The target is a putative sensory box histidine kinase/response regulator from Rickettsiella, possibly a single domain of it.

Target sequence: MRKIARLFCPPFSFKQEKHIQRKEVFPKYSILLAEDNLLVAHAIKNLLEPQGYRVAAVEDGVKALTYLKSYMYDWALLDIVLPEVDGIDLVHNYRDWEKETNKSYLPIFGLTGYPFKSMERICKEAGMDFLFEKPFKIDDLKIIEDFLK

Starting minibinder sequence: MNKEEFKKELKAIKNLYPYEVKDTVNNFEYYAARAGGEEAEILFELFIKSLKMYYEQHERYVAELYEEYLEDQAKAQ

The two are predicted to dock like this:
């Protein structure tokens, strides 16, 4: 047995039925996702891409910061816990660079698996616009979309 | 690095690893419960890969810290 999942592969394909109508109506958004967890990154891409988002996923804070400074995004979703440069230091650095280079404000949202009482304040002071709890859900995307209006 | 710095770094890694595991489990439970069969299988493969990735990352980091500690002890002598 090489893989348990393949032994129990069900005959159902569910994803083709849901995502064809929305891409043509909304502006296409380019999103940076900073998440080192392969499961979480995959699940968030599967949540966002059918809604018309183009997702660039990076697995550490150094790559995230490089991409944010090098490419144009409509918003970013950043895990607080990242290798190399954590999400708080990442946002702090990016906001300083954004100000110094007179770039347009980038909406930046945080992700955490275990919020503690002061975390929301720390994240906002670093420059995040909102902090979401994992797992990231379709209702959270609705909150982001309302924020961007 | 000195002995106190090594102990502090080791404690930080020990505290972070249980967090990563619990986070991975919580996300898997949520997404797998809502997935169709083919997607659930993909999620399971990624769940295992993520846990292996975290284990290997912590193992390498501890090994690197210990090697640095030993090198610093050798210089001090």
């Amino acid at each position: 047995m090489r893989k348990i999942a393949r032994l129990f592969c069900p005959p159902f394909s569910f994803k083709q039925e849901k995502h064809i109508q929305r891409k043509e109506v909304f502006p296409k958004y380019s999103i940076l996702l900073a998440e080192d967890n392969l499961l979480v990154a995959h699940a968030i891409k599967n949540l966002l891409e059918p809604q018309g988002y183009r997702v660039a996923a990076v697995e550490d804070g150094v790559k995230a910061l490089t991409y944010l400074k090098s490419y144009m995004y409509d918003w970013a979703l950043l895990d607080i816990v990242l290798p190399e440069v954590d999400g708080i230091d990442l946002v702090h650095n990016y906001r300083d660079w954004e100000k110094e280079t007179n770039k347009s404000y980038l909406p930046i949202f945080g992700l955490t698996g275990y919020p503690f009482k002061s975390m929301e304040r720390i994240c906002k002071e670093a420059g995040m616009d909102f902090l979401f709890e994992k797992p990231f859900k379709i209702d959270d995307l609705k909150i982001i979309e309302d924020f961007l209006k | 690095m000195n002995k106190e710095e090594f102990k502090k770094e080791l404690k930080a890694i020990k505290n972070l690893y249980p967090y990563e595991v619990k986070d991975t489990v919580n996300n898997f439970e949520y997404y797998a419960a809502r997935a169709g069969g083919e997607e659930a299988e993909i999620l399971f493969e990624l769940f295992i890969k993520s846990l292996k990735m975290y284990y290997e990352q912590h193992e390498r980091y501890v090994a690197e810290l210990y090697e640095e500690y030993l090198e610093d002890q050798a210089k001090a002598q």

All structures and outcomes here are computed predictions, not measurements, and real binding may differ.

Trial 1 makes the replacements T24L+E38Q in the starting design, which is the first parent, or best design so far. Binder T24 hydrogen-bonds to target N37, while binder E38 has no stable contact. The calculation strongly disfavors the pair, and the parent stays. L24 rests against target L39, and binder S50 loses its hydrogen bonds to target N37 and the L38 backbone. Leucine has no hydroxyl and probably disrupts this polar network, though its effect is not separated from that of E38Q.

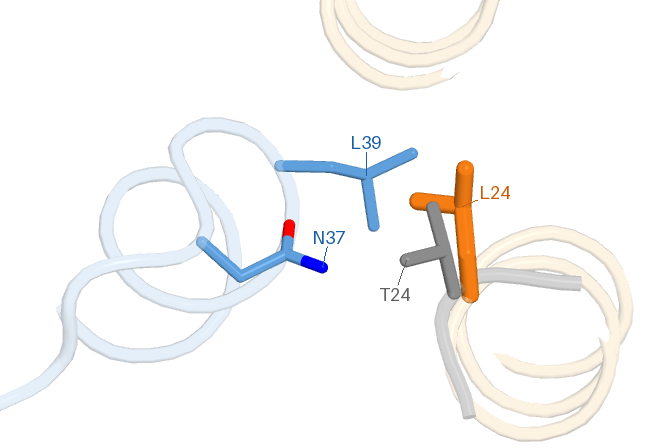
T24L beside target N37 and L39, with the old side chain in gray, the new one in orange and target residues in blue. In every panel, a dashed line is a polar contact in that particular model; the description keeps to bonds found in a majority of the models.

Trial 2 tries E41K, reversing a charge on the binder's second helix at a position with no lasting target contact. The variant ranks lower and is dropped. K41 does not engage the target either, so the contacts leave this result unexplained.

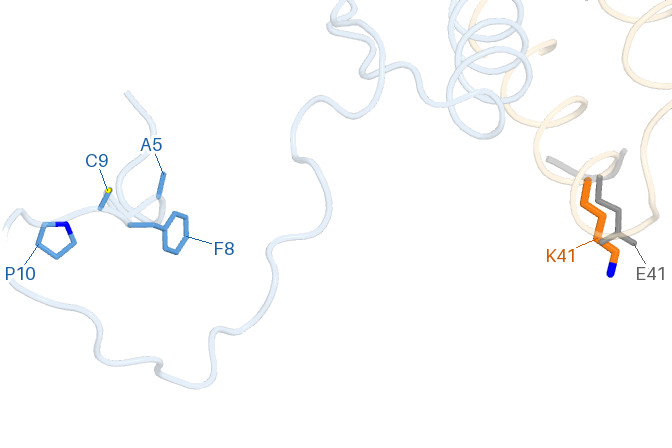
E41K, shown with target A5, F8, C9 and P10.

Trial 3 tests E41K+F44L, where neither original residue keeps hold of the target. Computed binding goes down sharply. The new residues also lack steady contacts, but binder S50 loses its bonds to the backbone of target L38 and L39, and binder F47 takes over from L43 against target L39. Since the drop exceeds that for E41K alone, F44 may help position the binding helix.

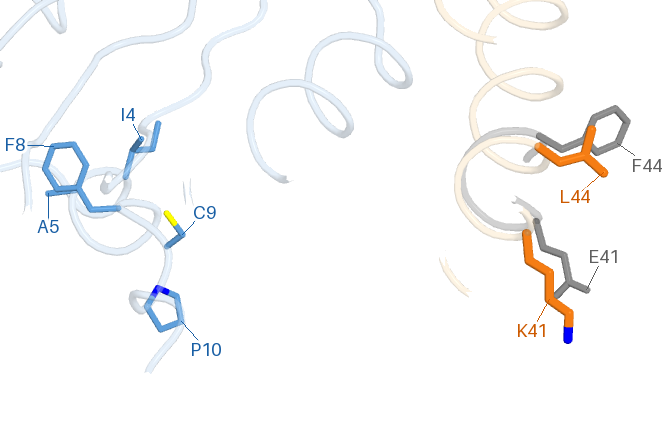
E41K+F44L, shown with target I4, A5, F8, C9 and P10.

Trial 4 combines Y19G+K22Y+S50N. Binder Y19 lies against target V81, G113 and Y114 and bonds to the G113 backbone, binder K22 touches target Y114, and binder S50 bonds to target N37 and the L38 and L39 backbone. The combination ranks lower. The binder shifts: G19 makes only a backbone hydrogen bond to target Y114, Y22 finds no partner, and N50 bonds to target N37 and L38 but not L39. Losing the ring at position 19 is a plausible cause, although any of the three replacements could contribute.

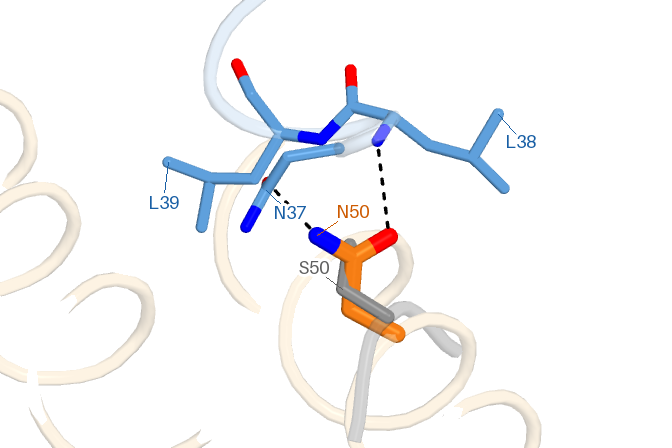
S50N beside target N37, L38 and L39.

Trial 5 introduces Q57R in the second helix, where the glutamine has no regular partner on the target. The calculation favors it, and it becomes the parent. R57 forms a salt bridge with target D36 and leans on target P83, while binder Y54 lets go of D36. A long, positive side chain likely suits this acidic spot, especially with binder E20 bringing another negative charge nearby.

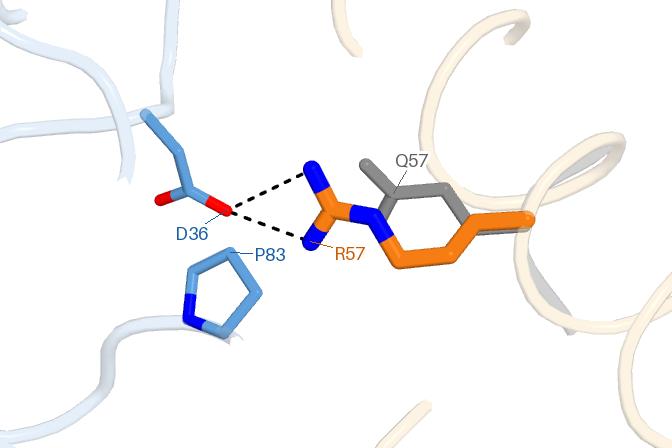
Q57R beside target D36 and P83.

Trial 6 adds P18I+E41K+I42K. Of the original residues, only I42 has a consistent contact, with target H42. Computed binding goes up, so all three replacements carry forward. K42 still lies against target H42, and binder Y54 regains its packing with target D36, although binder E20 sits close to that same acid. The contacts do not reveal which replacement helps. E41K was disfavored alone in an earlier parent, so it may simply be a passenger.

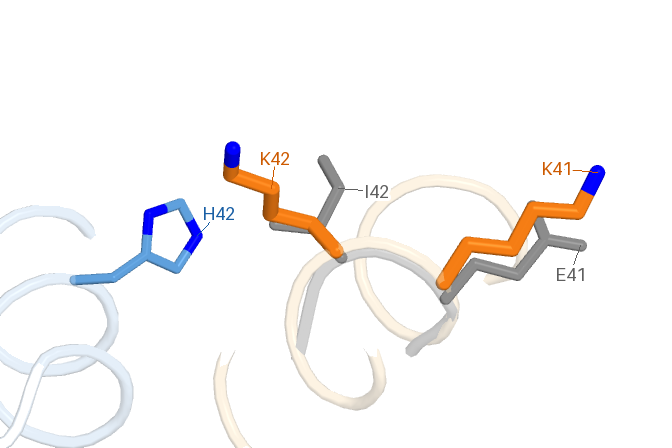
I42K+E41K, shown with target H42.

Trial 7 makes L46K, replacing a binder leucine nestled among target L38, L39 and H42. The variant ranks far lower and is discarded. The prediction cannot place the binder reliably, so there are no new contacts to read. The likely problem is the cost of burying a charge against a largely hydrophobic patch.

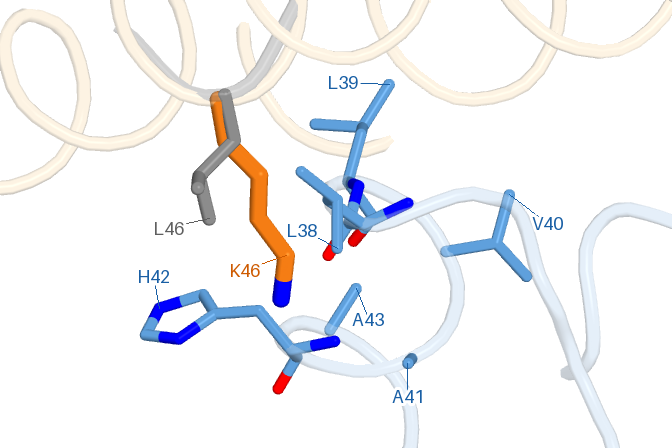
L46K laid onto the parent's pose, with target L38, L39, V40, A41, H42 and A43.

Trial 8 tests E20H+I48L. Binder E20 sits near the like charge of target D36, and binder I48 has no stable target contact. This pair is favored by the calculation and joins the parent. H20 packs against target V81, while L48 remains out of contact. Trading a repulsion for a packing contact is the most evident explanation, though E20H is not tested alone.

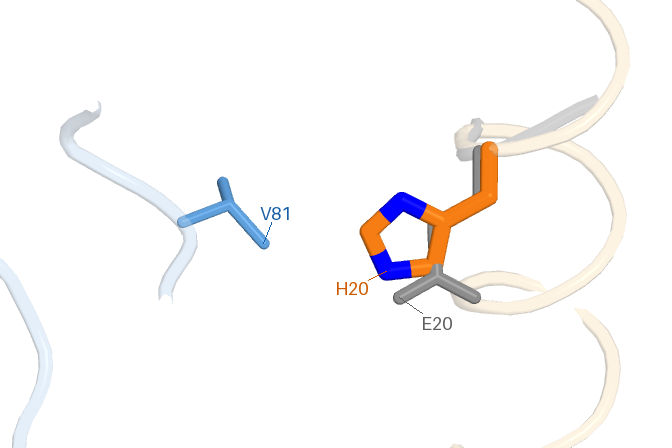
E20H beside target V81.

Trial 9 makes E39A+Y54I. Binder E39 hydrogen-bonds to target H42 and N46, and binder Y54 both covers and hydrogen-bonds to target D36 and N37. Computed binding goes down, leaving the parent in place. A39 no longer reaches the target, I54 only grazes target N37, and binder R57 leaves target P83. New packing by binder F47 and M53 apparently cannot make up for what is lost.

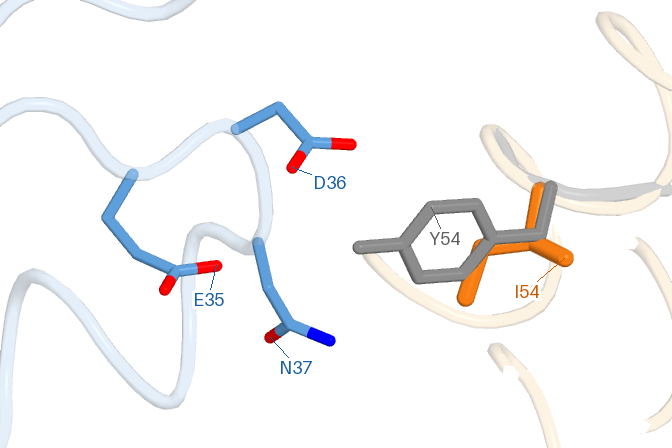
Y54I beside target E35, D36 and N37.

Trial 10 tries N27A+Y54W. Binder N27 sits against target V40 and P135, and Y54 holds target D36 and N37 as before. The result ranks below the parent. W54 retains the packing without the hydrogen bonds, A27 touches target L39 instead, and binder S50 loses its bond to the target L38 backbone. Both trials at position 54 are consistent with a useful tyrosine hydroxyl, but each includes a second replacement.

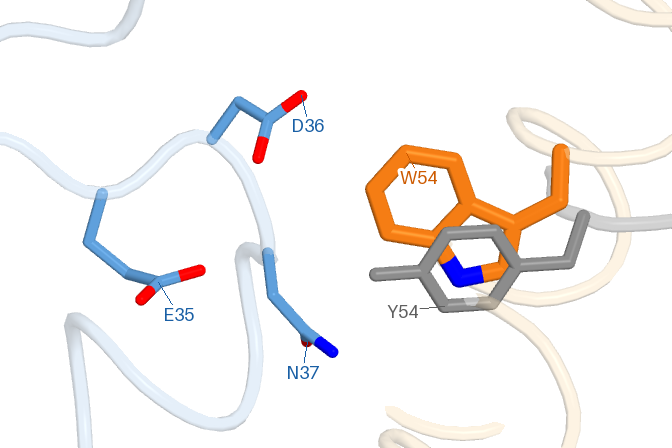
Y54W beside target E35, D36 and N37.

Trial 11 introduces Y31I. This binder tyrosine contacts target A43 and P135 and hydrogen-bonds to the backbone of target F136. The calculation disfavors the replacement. I31 keeps only the A43 contact, suggesting that tyrosine's reach and polar tip matter more here than hydrophobicity alone.

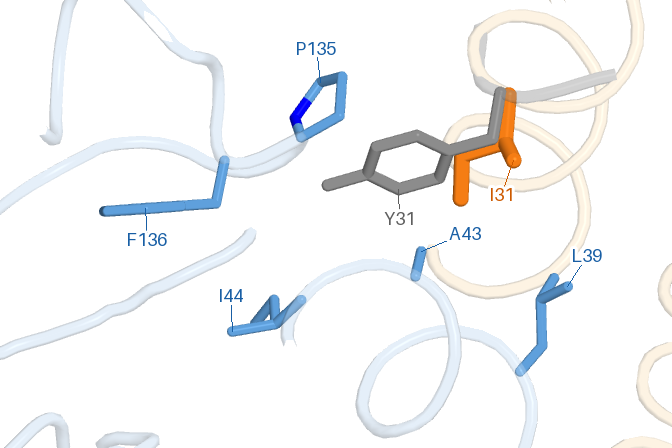
Y31I, shown with target L39, A43, I44, P135 and F136.

Trial 12 pairs N27L+Y31N, changing binder residues a helical turn apart that both touch target P135, along with target V40 and A43 respectively. Computed binding falls steeply, and no dependable bound arrangement emerges. Asparagine is probably too short to do the tyrosine's job, and leucine may fit poorly at position 27, but their effects cannot be separated.

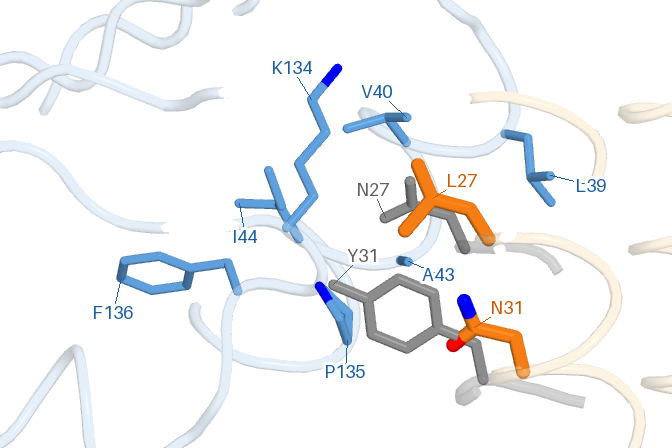
N27L+Y31N, shown with target L39, V40, A43, I44, K134, P135 and F136.

Trial 13 makes Y30F, removing the hydroxyl from a binder ring that rests on target P135 and K137. The ranking is essentially unchanged, and the parent is kept. F30 makes the same contacts, so the ring appears sufficient. Unlike binder Y31, this tyrosine has no hydrogen bond to the target to lose.

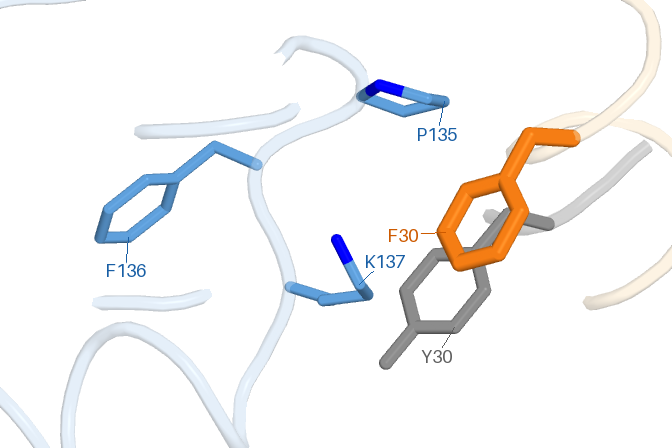
Y30F beside target P135, F136 and K137.

Trial 14 tests D23S at a binder aspartate that touches target K134 and forms a salt bridge with it. Computed binding holds about level, and D23 stays. S23 only brushes target G113 and K134, while binder K49 and M53 pick up contacts with target L38 and D36 respectively. These may compensate, or the bridge may be worth little, as is common when water competes for the charges.

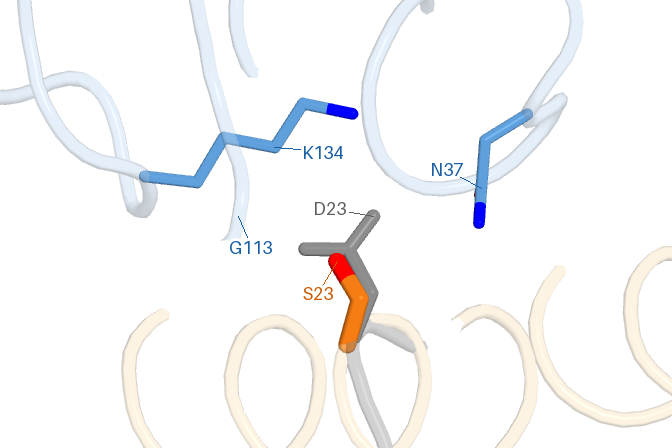
D23S, shown with target N37, G113 and K134.

Trial 15 combines Y30Q+E39L+L46E. In the parent, Y30 contacts target P135 and K137, E39 bonds to target H42 and N46, and L46 sits among target L38, L39 and H42. The variant is heavily disfavored by the calculation. Q30 retains only P135, and the binder's new L39 touches target N46 without a hydrogen bond. E46 occupies the leucine's site, where a buried charge is probably costly, though the other losses may add to the drop.

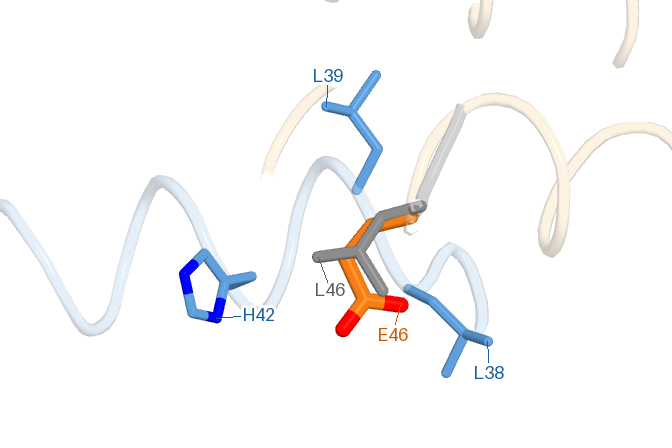
L46E beside target L38, L39 and H42.

Trial 16 tries Y30Q+L46N, again replacing the ring on target P135 and K137 and the leucine on target L38, L39 and H42. It ranks far below the parent, and the binder's placement becomes uncertain. Y30Q may contribute, but positive, negative and neutral polar residues at position 46 have now all accompanied large drops, which points to a need for hydrophobic packing.

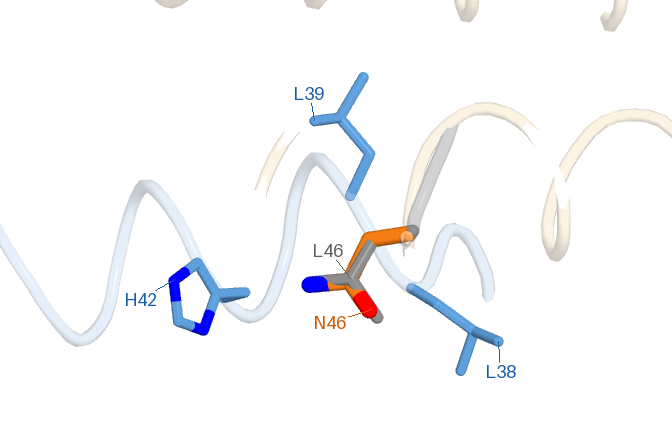
L46N laid onto the parent's pose, with target L38, L39 and H42.

Trial 17 makes Y61L at a binder tyrosine that only skims target P83. The calculation has no clear preference, so the parent remains. L61 has no steady contact, and binder Y54 loses its hydrogen bond to target N37. Position 61 seems peripheral, and that particular bond appears dispensable.

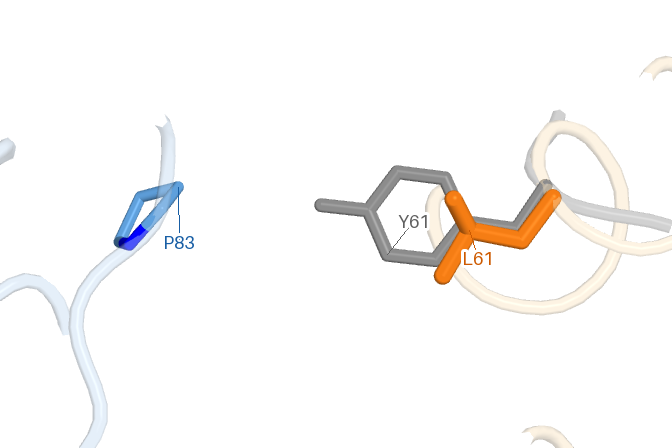
Y61L, shown with target P83.

Trial 18 applies K41E+K42I+R57Q, restoring three starting residues. Binder K41 has no stable contact, K42 touches target H42, and R57 bridges to target D36 while resting on target P83. The variant ranks about the same, and the parent is retained. I42 keeps the H42 contact, E41 has none, Q57 just reaches P83, and binder Y54 loses its bond to target N37. Perhaps R57 matters less once the repulsion from binder E20 is gone, or the reversions offset one another. A replacement's value can depend on the rest of the sequence.

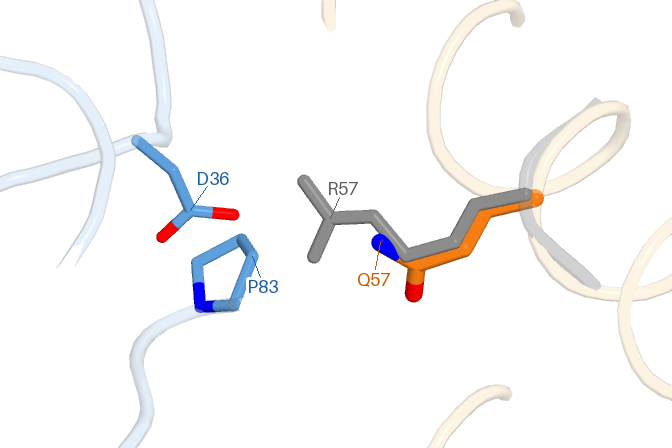
R57Q beside target D36 and P83.

The best design overall is the parent from trial 8, which carries P18I+E20H+E41K+I42K+I48L+Q57R. It ranks far higher than the start, and its interface is predicted with confidence.

Final sequence: MNKEEFKKELKAIKNLYIYHVKDTVNNFEYYAARAGGEEAKKLFELFLKSLKMYYERHERYVAELYEEYLEDQAKAQ

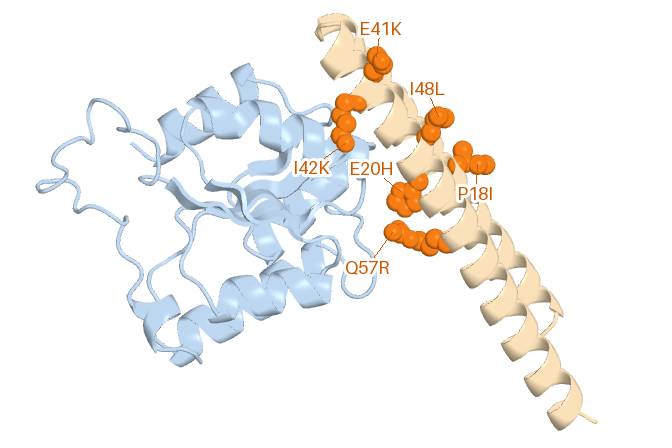
The final complex, with the target in pale blue, the binder in pale orange and side chains that differ from the start as orange spheres.

Against this target, the predictions favor hydrophobic cover for target L38, L39 and H42, supplied by leucine at binder position 46, with binder F28 and L43 also on L39. Around target P135 they favor aromatic rings: a tyrosine at binder position 31 that reaches the target F136 backbone, and either tyrosine or phenylalanine at 30. Combined replacements suggest, less directly, keeping binder T24, S50 and Y54 as hydroxyl-bearing partners around target N37, Y19 against target V81 and Y114, N27 against target V40, and E39 beside target H42 and N46.

Near target D36, the predictions lean toward a non-acidic residue such as histidine at binder position 20, with arginine at 57 helpful in at least one background. Binder positions 23 and 61 tolerate the replacements tried. The changes to avoid are charged or polar residues at 46, shorter side chains at 31, and those that loosen the hold of binder S50 on the target backbone, even from positions outside the interface such as 44.